Our target is a crystallin from Actinomycetes.

Target sequence: MTGRRAATTLWRPTGPTELALVRELDWRAWPPRLPEQPIFYPVLNEDYAVRIARDWNVKHDGAGYVTRFDVDTEFLSRYPVRQAGGRTILELWVPAEELDEFNAHIVGEIQVVHEFP

Starting nanobody, numbered sequentially along the chain: QLQLVESGGGLVQAGGSMRLSCAASGTIDDYVVGWHRQAPGKQRELVARIFDDYPAYDDSVKGRFTISRDNTKNTVYLQMNSLKVEDTAVYYCAALFPGFGLSSSAKYYWGQGTQVTVSS

Here is the predicted structure of the unmutated complex.
């Protein structure tokens, strides 16, 4: 019997510095959080990530990017989905100390799907 | 440089209510503002955050805690109802640019914390 590994698509809005580090990690992992950043925030809706990248990352980082990546669905079940307002405002709260394990369950590569100058 | 000052903590009996305030020294319109708590011997954890007008809550406080903001006063509130002994912690206000990235513009500002003690 062949085991099936379902994958869940996540998005992450980001800026140029983090994106450069993702590139250095061969598009396969998110870099460690800074000491003052206890939570890694992937989101479950592309429109939410687009809003953040376009409206916040451009303003504060000089450019914004939306990335897309897949994660093993069974692994993700440990993280409750947090709904903030409407149905398309969904995120996960991944503790920084769990990010190495989270990266090990990324399926395929992290892709840039939107860029905002 | 944004400065955050928490207030409103103290001693409260289980089942009681308390409201925390986080006063910012400047506009917080563009920030994700969150309340984190750290109980003795535990890691600091995010319990609620508000981005624009979209609150989100940890499951342990959902239905009991309400986060809100007043942009005219640059203040974020945490209304805590039906308090339990396990809610005892130092509560920290934090503000960050959407929390997405590692650039020099991705900034986290933390308050000094306010103690909440829930007695049985």
């Amino acid at each position: 019997m062949t085991g099936r590994r379902a994958a869940t698509t996540l998005w992450r809005p980001t800026g140029p510095t983090e994106l450069a580090l993702v590139r250095e990690l061969d598009w396969r992992a998110w870099p460690p959080r800074l000491p003052e950043q206890p939570i890694f925030y992937p989101v479950l809706n592309e429109d939410y990530a687009v809003r953040i990248a376009r409206d916040w990352n451009v303003k504060h980082d000089g450019a914004g990017y939306v990335t897309r990546f897949d994660v093993d669905t069974e692994f993700l079940s440990r993280y409750p989905v947090r709904q903030a307002g409407g149905r398309t405002i969904l995120e996960l709260w991944v503790p920084a100390e769990e990010l190495d394990e989270f990266n090990a369950h990324i399926v395929g590569e992290i892709q840039v799907v939107h860029e905002f100058p | 440089q944004l400065q955050l000052v928490e207030s409103g903590g103290g001693l409260v009996q289980a089942g009681g209510s308390m409201r925390l305030s986080c006063a910012a020294s400047g506009t917080i319109d563009d920030y994700v503002v969150g309340w984190h708590r750290q109980a003795p011997g535990k890691q600091r954890e995010l319990v609620a955050r508000i981005f624009d007008d979209y609150p989100a809550y940890d499951d342990s406080v959902k239905g009991r805690f309400t986060i809100s903001r007043d942009n005219t006063k640059n203040t974020v509130y945490l209304q805590m109802n039906s308090l339990k002994v396990e809610d005892t912690a130092v509560y920290y206000c934090a503000a960050l640019f959407p929390g997405f990235g590692l650039s020099s513009s991705a900034k986290y500002y933390w308050g000094q914390g306010t103690q909440v003690t829930v007695s049985s």

Every structure and binding outcome here is a computer prediction, with nothing measured at the bench.

## Round 1: Y54L

We begin with Y54L in CDR2, which is predicted to be beneficial. The tyrosine rests against target R51, A84 and I89; leucine keeps A84 and I89 and lets go of R51. A smaller aliphatic side chain may suit those nonpolar neighbours better. This variant becomes our working design.

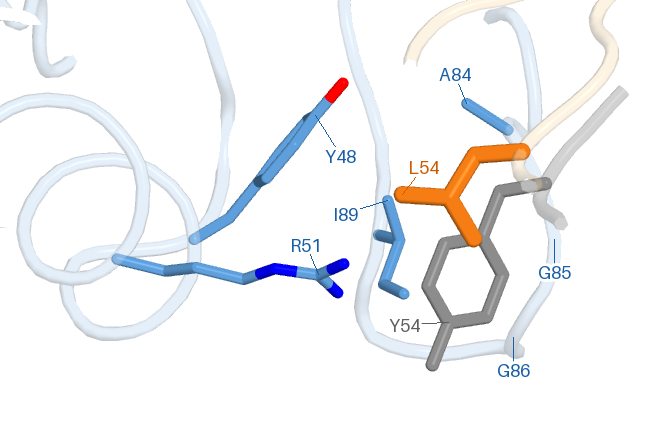
Y54L near target R51, A84 and I89, with the old side chain in gray, the new one in orange and target residues in blue. These views use one predicted model apiece and draw its polar contacts as dashes; only those that persist from model to model count as bonds in the text.

## Round 2: F51I

For F51I, also in CDR2, the predicted effect is strongly negative. Phenylalanine lies against I52 and W56 on a helical part of the target, and with isoleucine no reliable complex emerges. Hydrophobicity alone seems insufficient: a short, branched side chain probably cannot replace the ring's reach and flat face.

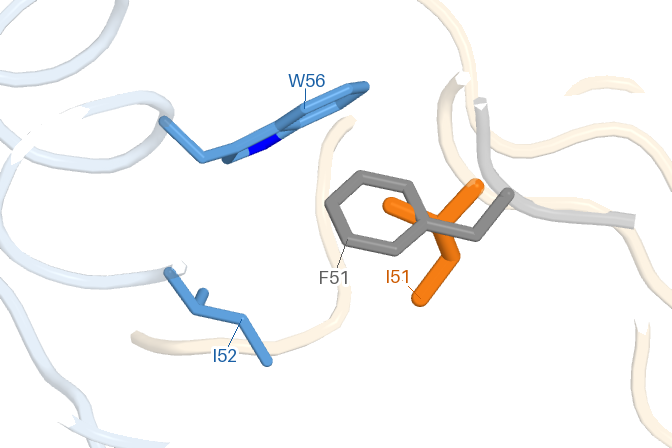
F51I beside target I52 and W56.

## Round 3: R49I

The CDR2 mutation R49I is predicted to be highly deleterious. Arginine forms a salt bridge with target E91 and a hydrogen bond with target Y48. An isoleucine side chain can do neither, which may be why the nanobody can no longer be placed with confidence.

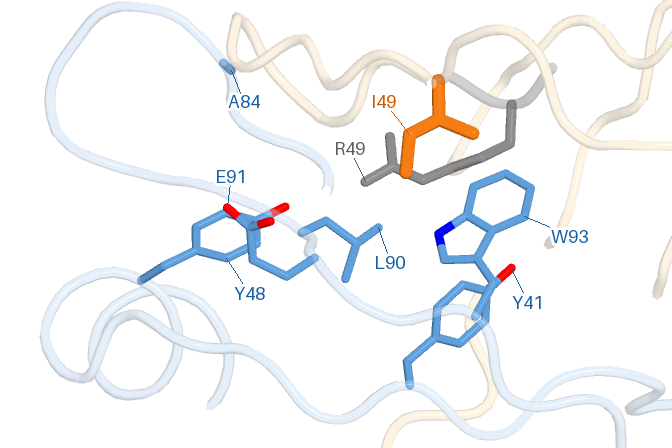
R49I among target Y41, Y48, E91 and W93.

## Round 4: R49Y

At the same position, R49Y has a strongly negative predicted effect. Again there is no dependable binding arrangement. Tyrosine offers bulk and a hydrogen-bond donor, so the missing ingredient is probably the positive charge facing target E91. We keep R49.

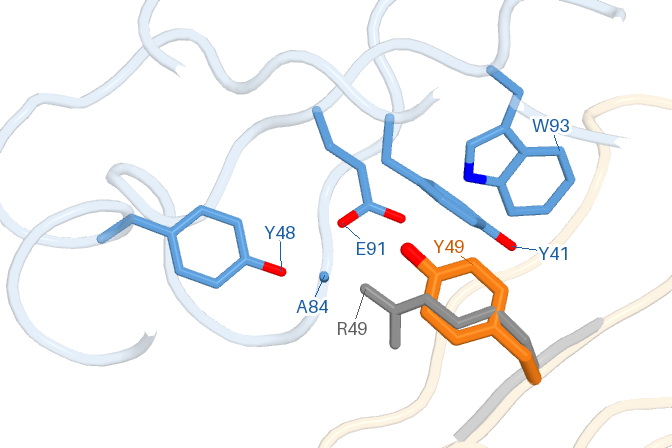
R49Y, laid onto the earlier design's pose, near target Y48, E91 and W93.

## Round 5: D30S, Y57E, F100W, S104K

Now D30S in CDR1, Y57E in CDR2, and F100W and S104K in CDR3 arrive together, and the set is predicted to be deleterious.

Serine at 30 hydrogen-bonds with target W56 and H60 but gives up aspartate's salt bridge to K59. Position 57 only grazes target R82 and W93, before and after. Tryptophan at 100 keeps target Y41 and I52, adds P13 and W56, and shifts a backbone hydrogen bond from R12 to N57. Position 104 loses its backbone hydrogen bond to target T17.

Elsewhere, binder L54 and P55 gain contacts, while binder S103 loses its bond to target D61. The polar losses may outweigh the extra packing, but we cannot single out a mutation.

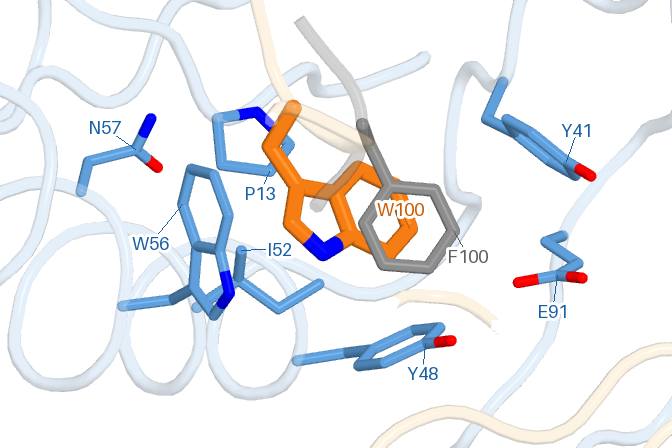
F100W among target P13, Y41, I52, W56 and N57.

## Round 6: A56L

The predicted effect of A56L in CDR2 is sharply negative. Alanine's methyl group sits against target A84, and the leucine variant has no trustworthy docked structure. There is probably too little room for the larger side chain, and alanine stays.

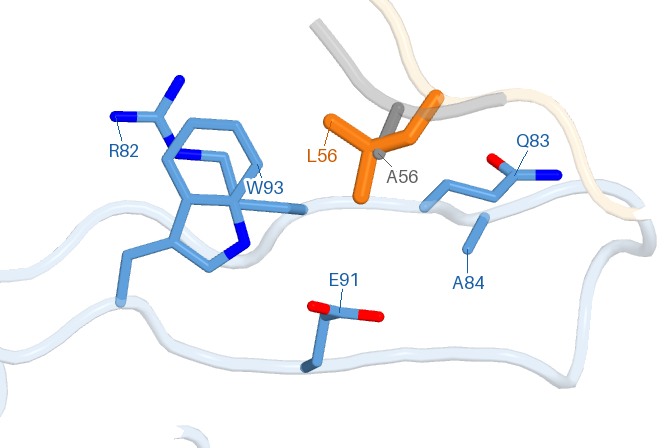
A56L near target R82, A84 and W93.

## Round 7: R49K, L96H, F100N, L102M

Next, R49K comes with the CDR3 mutations L96H, F100N and L102M, and the predicted effect is positive.

Lysine preserves the salt bridge to target E91, trading the hydrogen bond with Y48 for packing against Y41 and W93. Position 96 goes from brushing target Q37 to brushing Y41. Asparagine at 100 retains the backbone hydrogen bond to target R12 but sheds the ring's contacts with Y41 and I52. Flexible methionine at 102 keeps target E18, P31, R33 and L34 and also reaches L21.

Binder G99 and G101 gain backbone hydrogen bonds to target N57 and Q37, respectively, and binder L54 exchanges target I89 for G85. Perhaps CDR3 settles better, though the credit belongs to the group. All four mutations enter the working design.

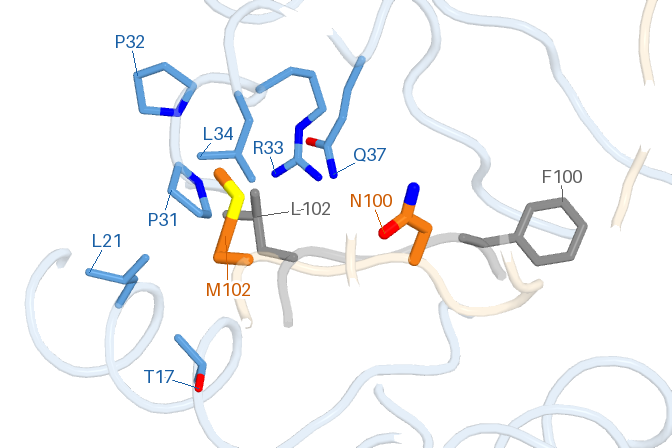
L102M and F100N, with target L21, P31, R33, L34 and Q37.

## Round 8: P98F

P98F in CDR3 is predicted to be strongly deleterious. Proline nestles against target I52 and W56, whereas phenylalanine meets Y48 and I52. Neighbouring binder G99 also loses its backbone hydrogen bond to target N57, suggesting that proline's constrained ring helps shape the loop.

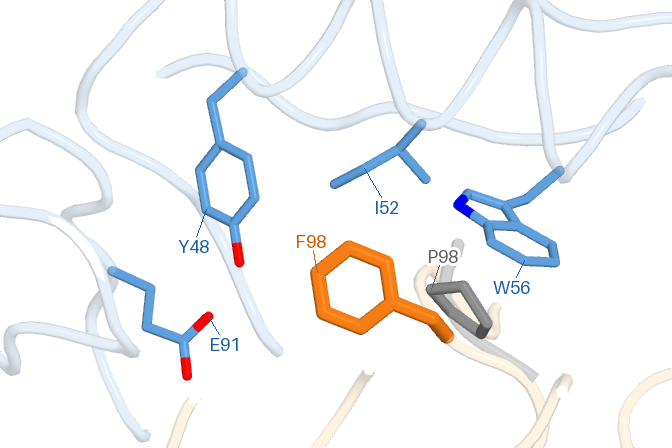
P98F beside target Y48, I52 and W56.

## Round 9: Y108P

Further along CDR3, Y108P is predicted to be neutral. Tyrosine covers target E36, Q37 and P38. Proline loses P38, while binder W110 gains packing against target E36. The aromatic ring appears dispensable, but with no advantage to the swap, the working design keeps Y108.

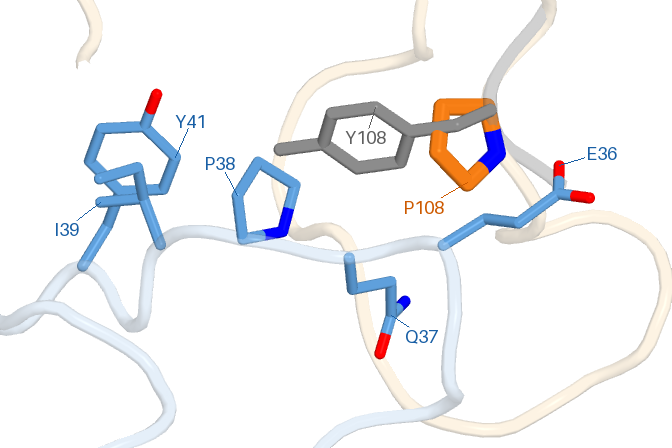
Y108P alongside target E36, Q37 and P38.

## Round 10: K49L

With K49L, the predicted effect is large and negative. Lysine pairs with target E91 while leaning on Y41 and W93; leucine yields no convincing complex. It could in principle pack against those rings, so we again suspect the loss of charge.

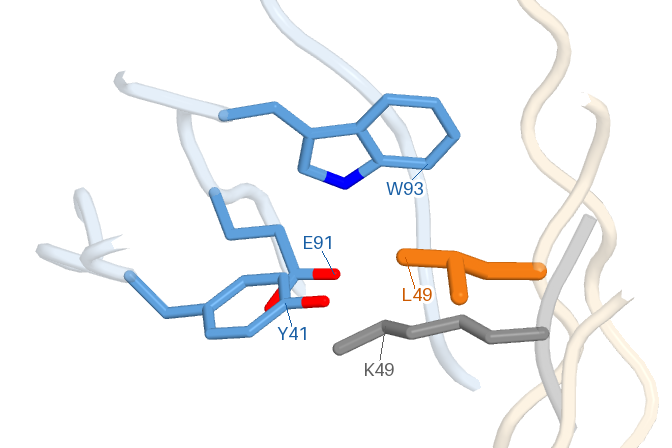
K49L with target Y41, E91 and W93.

## Round 11: H96I

Back in CDR3, H96I is predicted to be highly deleterious. Histidine only skims target Y41, and isoleucine has no lasting contact, so direct interactions explain little. Further along the loop, however, G99 and G101 lose their backbone hydrogen bonds to target N57 and Q37, and binder M102 loses target L21. New packing by binder L54 and N100 does not compensate. Histidine may be supporting the loop's conformation, and we retain it.

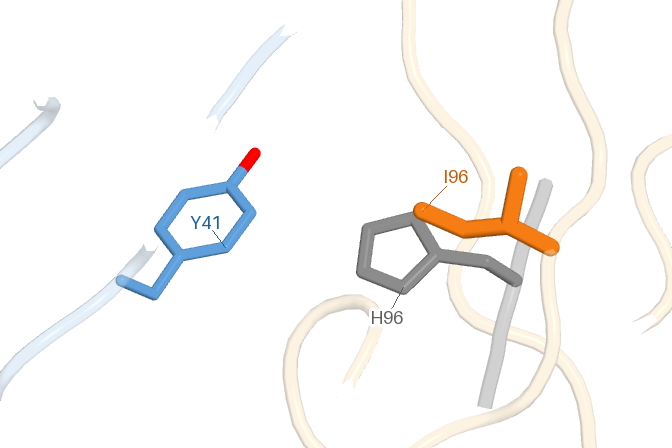
H96I next to target Y41.

## Round 12: K49R, D52G, L54Y, G101R

Combining K49R, D52G and L54Y in CDR2 with G101R in CDR3 gives a strongly negative predicted effect. Arginine at 49 still pairs with target E91, position 52 has no stable contact either way, and tyrosine at 54 adds target A84 to G85.

The larger change is in CDR3. Its backbone hydrogen bonds from positions 99, 100 and 101 to target N57, R12 and Q37 disappear, and binder M102 loses target L34. Replacing glycine with bulky arginine could distort the loop, although this round does not isolate G101R.

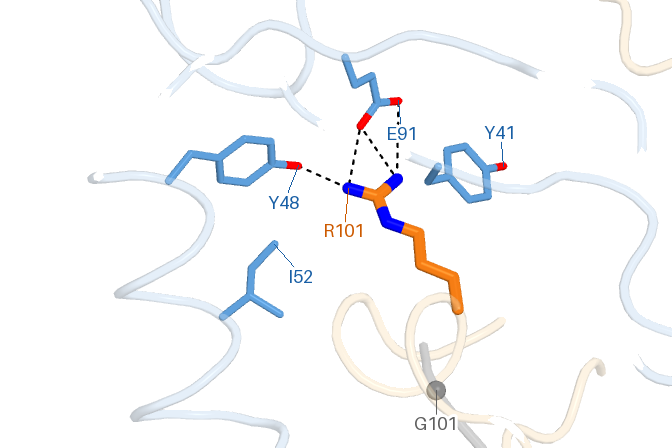
G101R, with the old binder laid onto the new pose, near target Y41, Y48, I52 and E91.

## Round 13: F97L

The CDR3 mutation F97L is predicted to be strongly beneficial. Both side chains rest on target H60, so the local contact does not explain the gain. The differences appear in CDR2, where F51 picks up target Y48 and binder L54 picks up target A84 and I89. The smaller residue may let the whole nanobody seat more closely. We carry L97 forward.

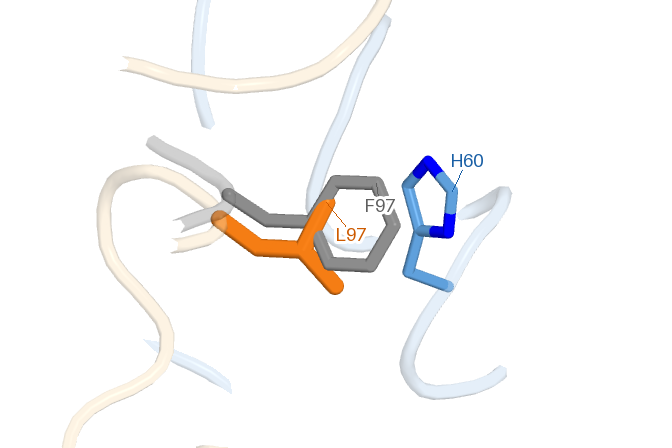
F97L against target H60.

## Round 14: A56S, L97P, G101R, Y108P

Together, A56S, L97P, G101R and Y108P are predicted to be highly deleterious. In the working design, these positions meet target A84, H60, Q37 and the E36–P38 stretch, respectively; the variant cannot be reliably positioned. Adding prolines and removing a glycine may reshape CDR3, while serine makes a small nonpolar contact polar. Y108P alone is predicted to be neutral in an earlier background, but we cannot apportion the loss here.

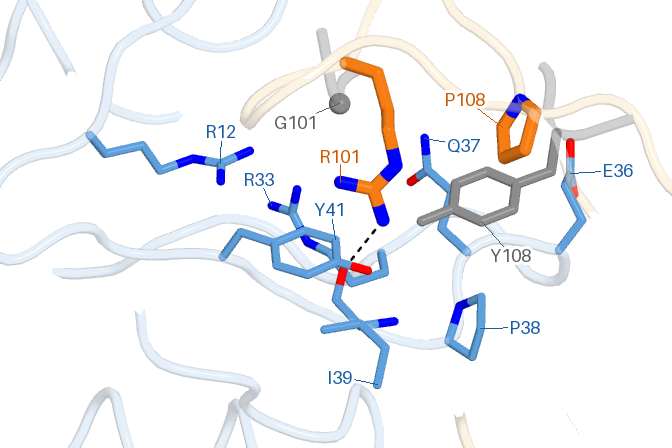
G101R and Y108P, with target R12, E36, Q37 and P38.

## Round 15: F51P, A56S, L97F, M102Y

For F51P, A56S, L97F and M102Y, the joint predicted effect is strongly negative, with no credible bound structure to inspect. Proline removes the aromatic ring facing target Y48, I52 and W56, and serine puts a hydroxyl by target A84. L97F undoes a favourable change at target H60, and rigid tyrosine may fit poorly where methionine lies among target L21, P31 and L34. Any of these could contribute.

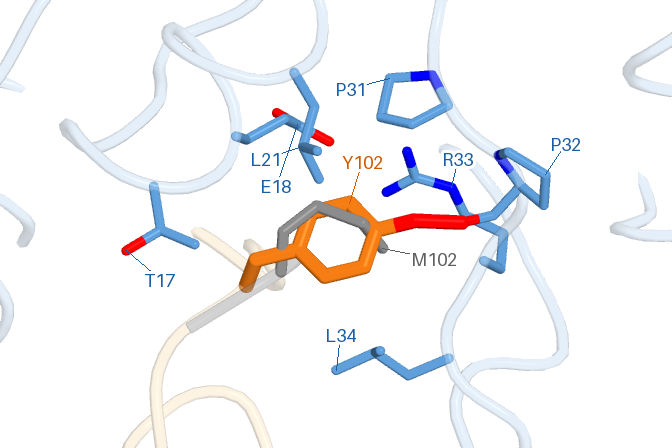
M102Y among target E18, L21, P31, R33 and L34.

## Round 16: D30W, D52Q, D58W, L97K

The set D30W, D52Q, D58W and L97K is predicted to be severely deleterious. In the working design, the aspartates at 30, 52 and 58 form salt bridges with target K59, R51 and R82, respectively. The mutations remove those charges and replace the leucine beside target H60 with a positive residue. The variant's placement is uncertain, so lost charge complementarity is a plausible explanation that we cannot confirm.

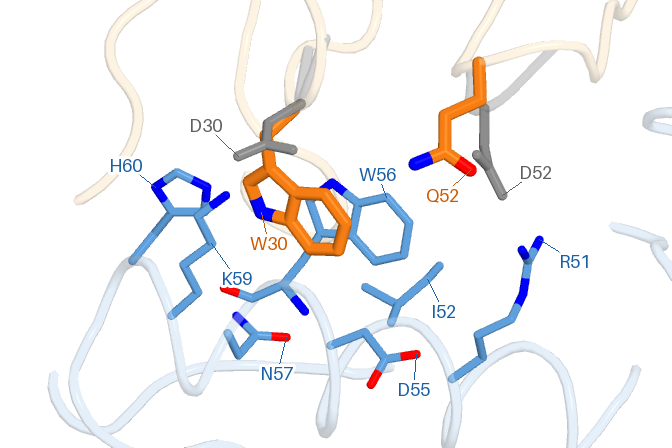
D30W and D52Q, laid onto the earlier design's pose, near target R51, W56, K59 and H60.

## Round 17: K49R

On its own, K49R has an essentially neutral predicted effect. Arginine keeps the salt bridge to target E91 and the contact with W93, exchanging Y41 packing for a hydrogen bond to Y48. Binder F51 and L54 lose some packing. Either positive side chain appears to serve, and the working design keeps lysine.

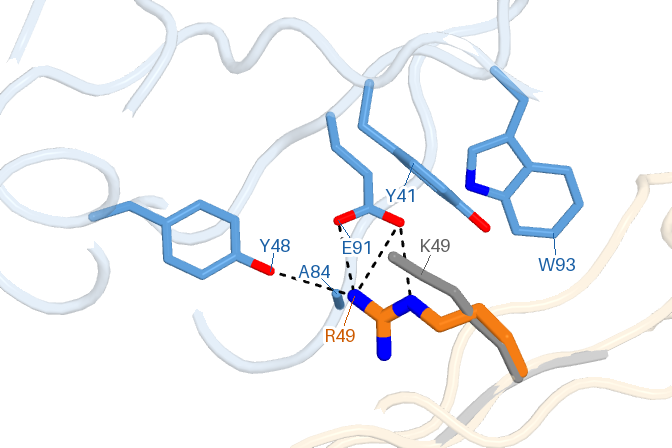
K49R among target Y41, Y48, E91 and W93.

## The overall picture

The best design of the series carries R49K, Y54L, L96H, F97L, F100N and L102M, and its predicted binding is far better than that of the start.

Final sequence: QLQLVESGGGLVQAGGSMRLSCAASGTIDDYVVGWHRQAPGKQRELVAKIFDDLPAYDDSVKGRFTISRDNTKNTVYLQMNSLKVEDTAVYYCAAHLPGNGMSSSAKYYWGQGTQVTVSS

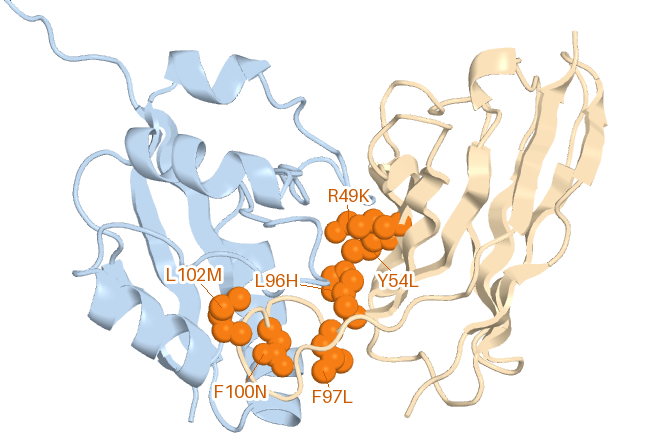
The whole final complex, with the target in pale blue, the binder in pale orange and side chains that differ from the start as orange spheres.

So what does this target want from a binder? The predictions favor lysine or arginine at 49, facing target E91, and disfavor isoleucine, leucine and tyrosine there. They also favor keeping aspartates at 30, 52 and 58 opposite target K59, R51 and R82, though that evidence comes from combined mutations.

Around those charges, size matters. The preferred pattern is an aromatic ring at 51 against target I52 and W56, a small alanine at 56 against target A84, and leucine rather than an aromatic at 54 and 97. Framework L46 and W110 supply further modelled packing but are never varied.

In CDR3, the predictions favor H96, P98 and the glycines at 99 and 101, which appear to sustain backbone hydrogen bonds to target N57 and Q37. A flexible hydrophobic residue at 102 fits the patch around target L21, P31 and L34, while position 108 tolerates proline. For predicted binding, the changes to avoid are stripping the paired charges, removing the ring at 51, crowding position 56 and disturbing the backbone contacts of CDR3.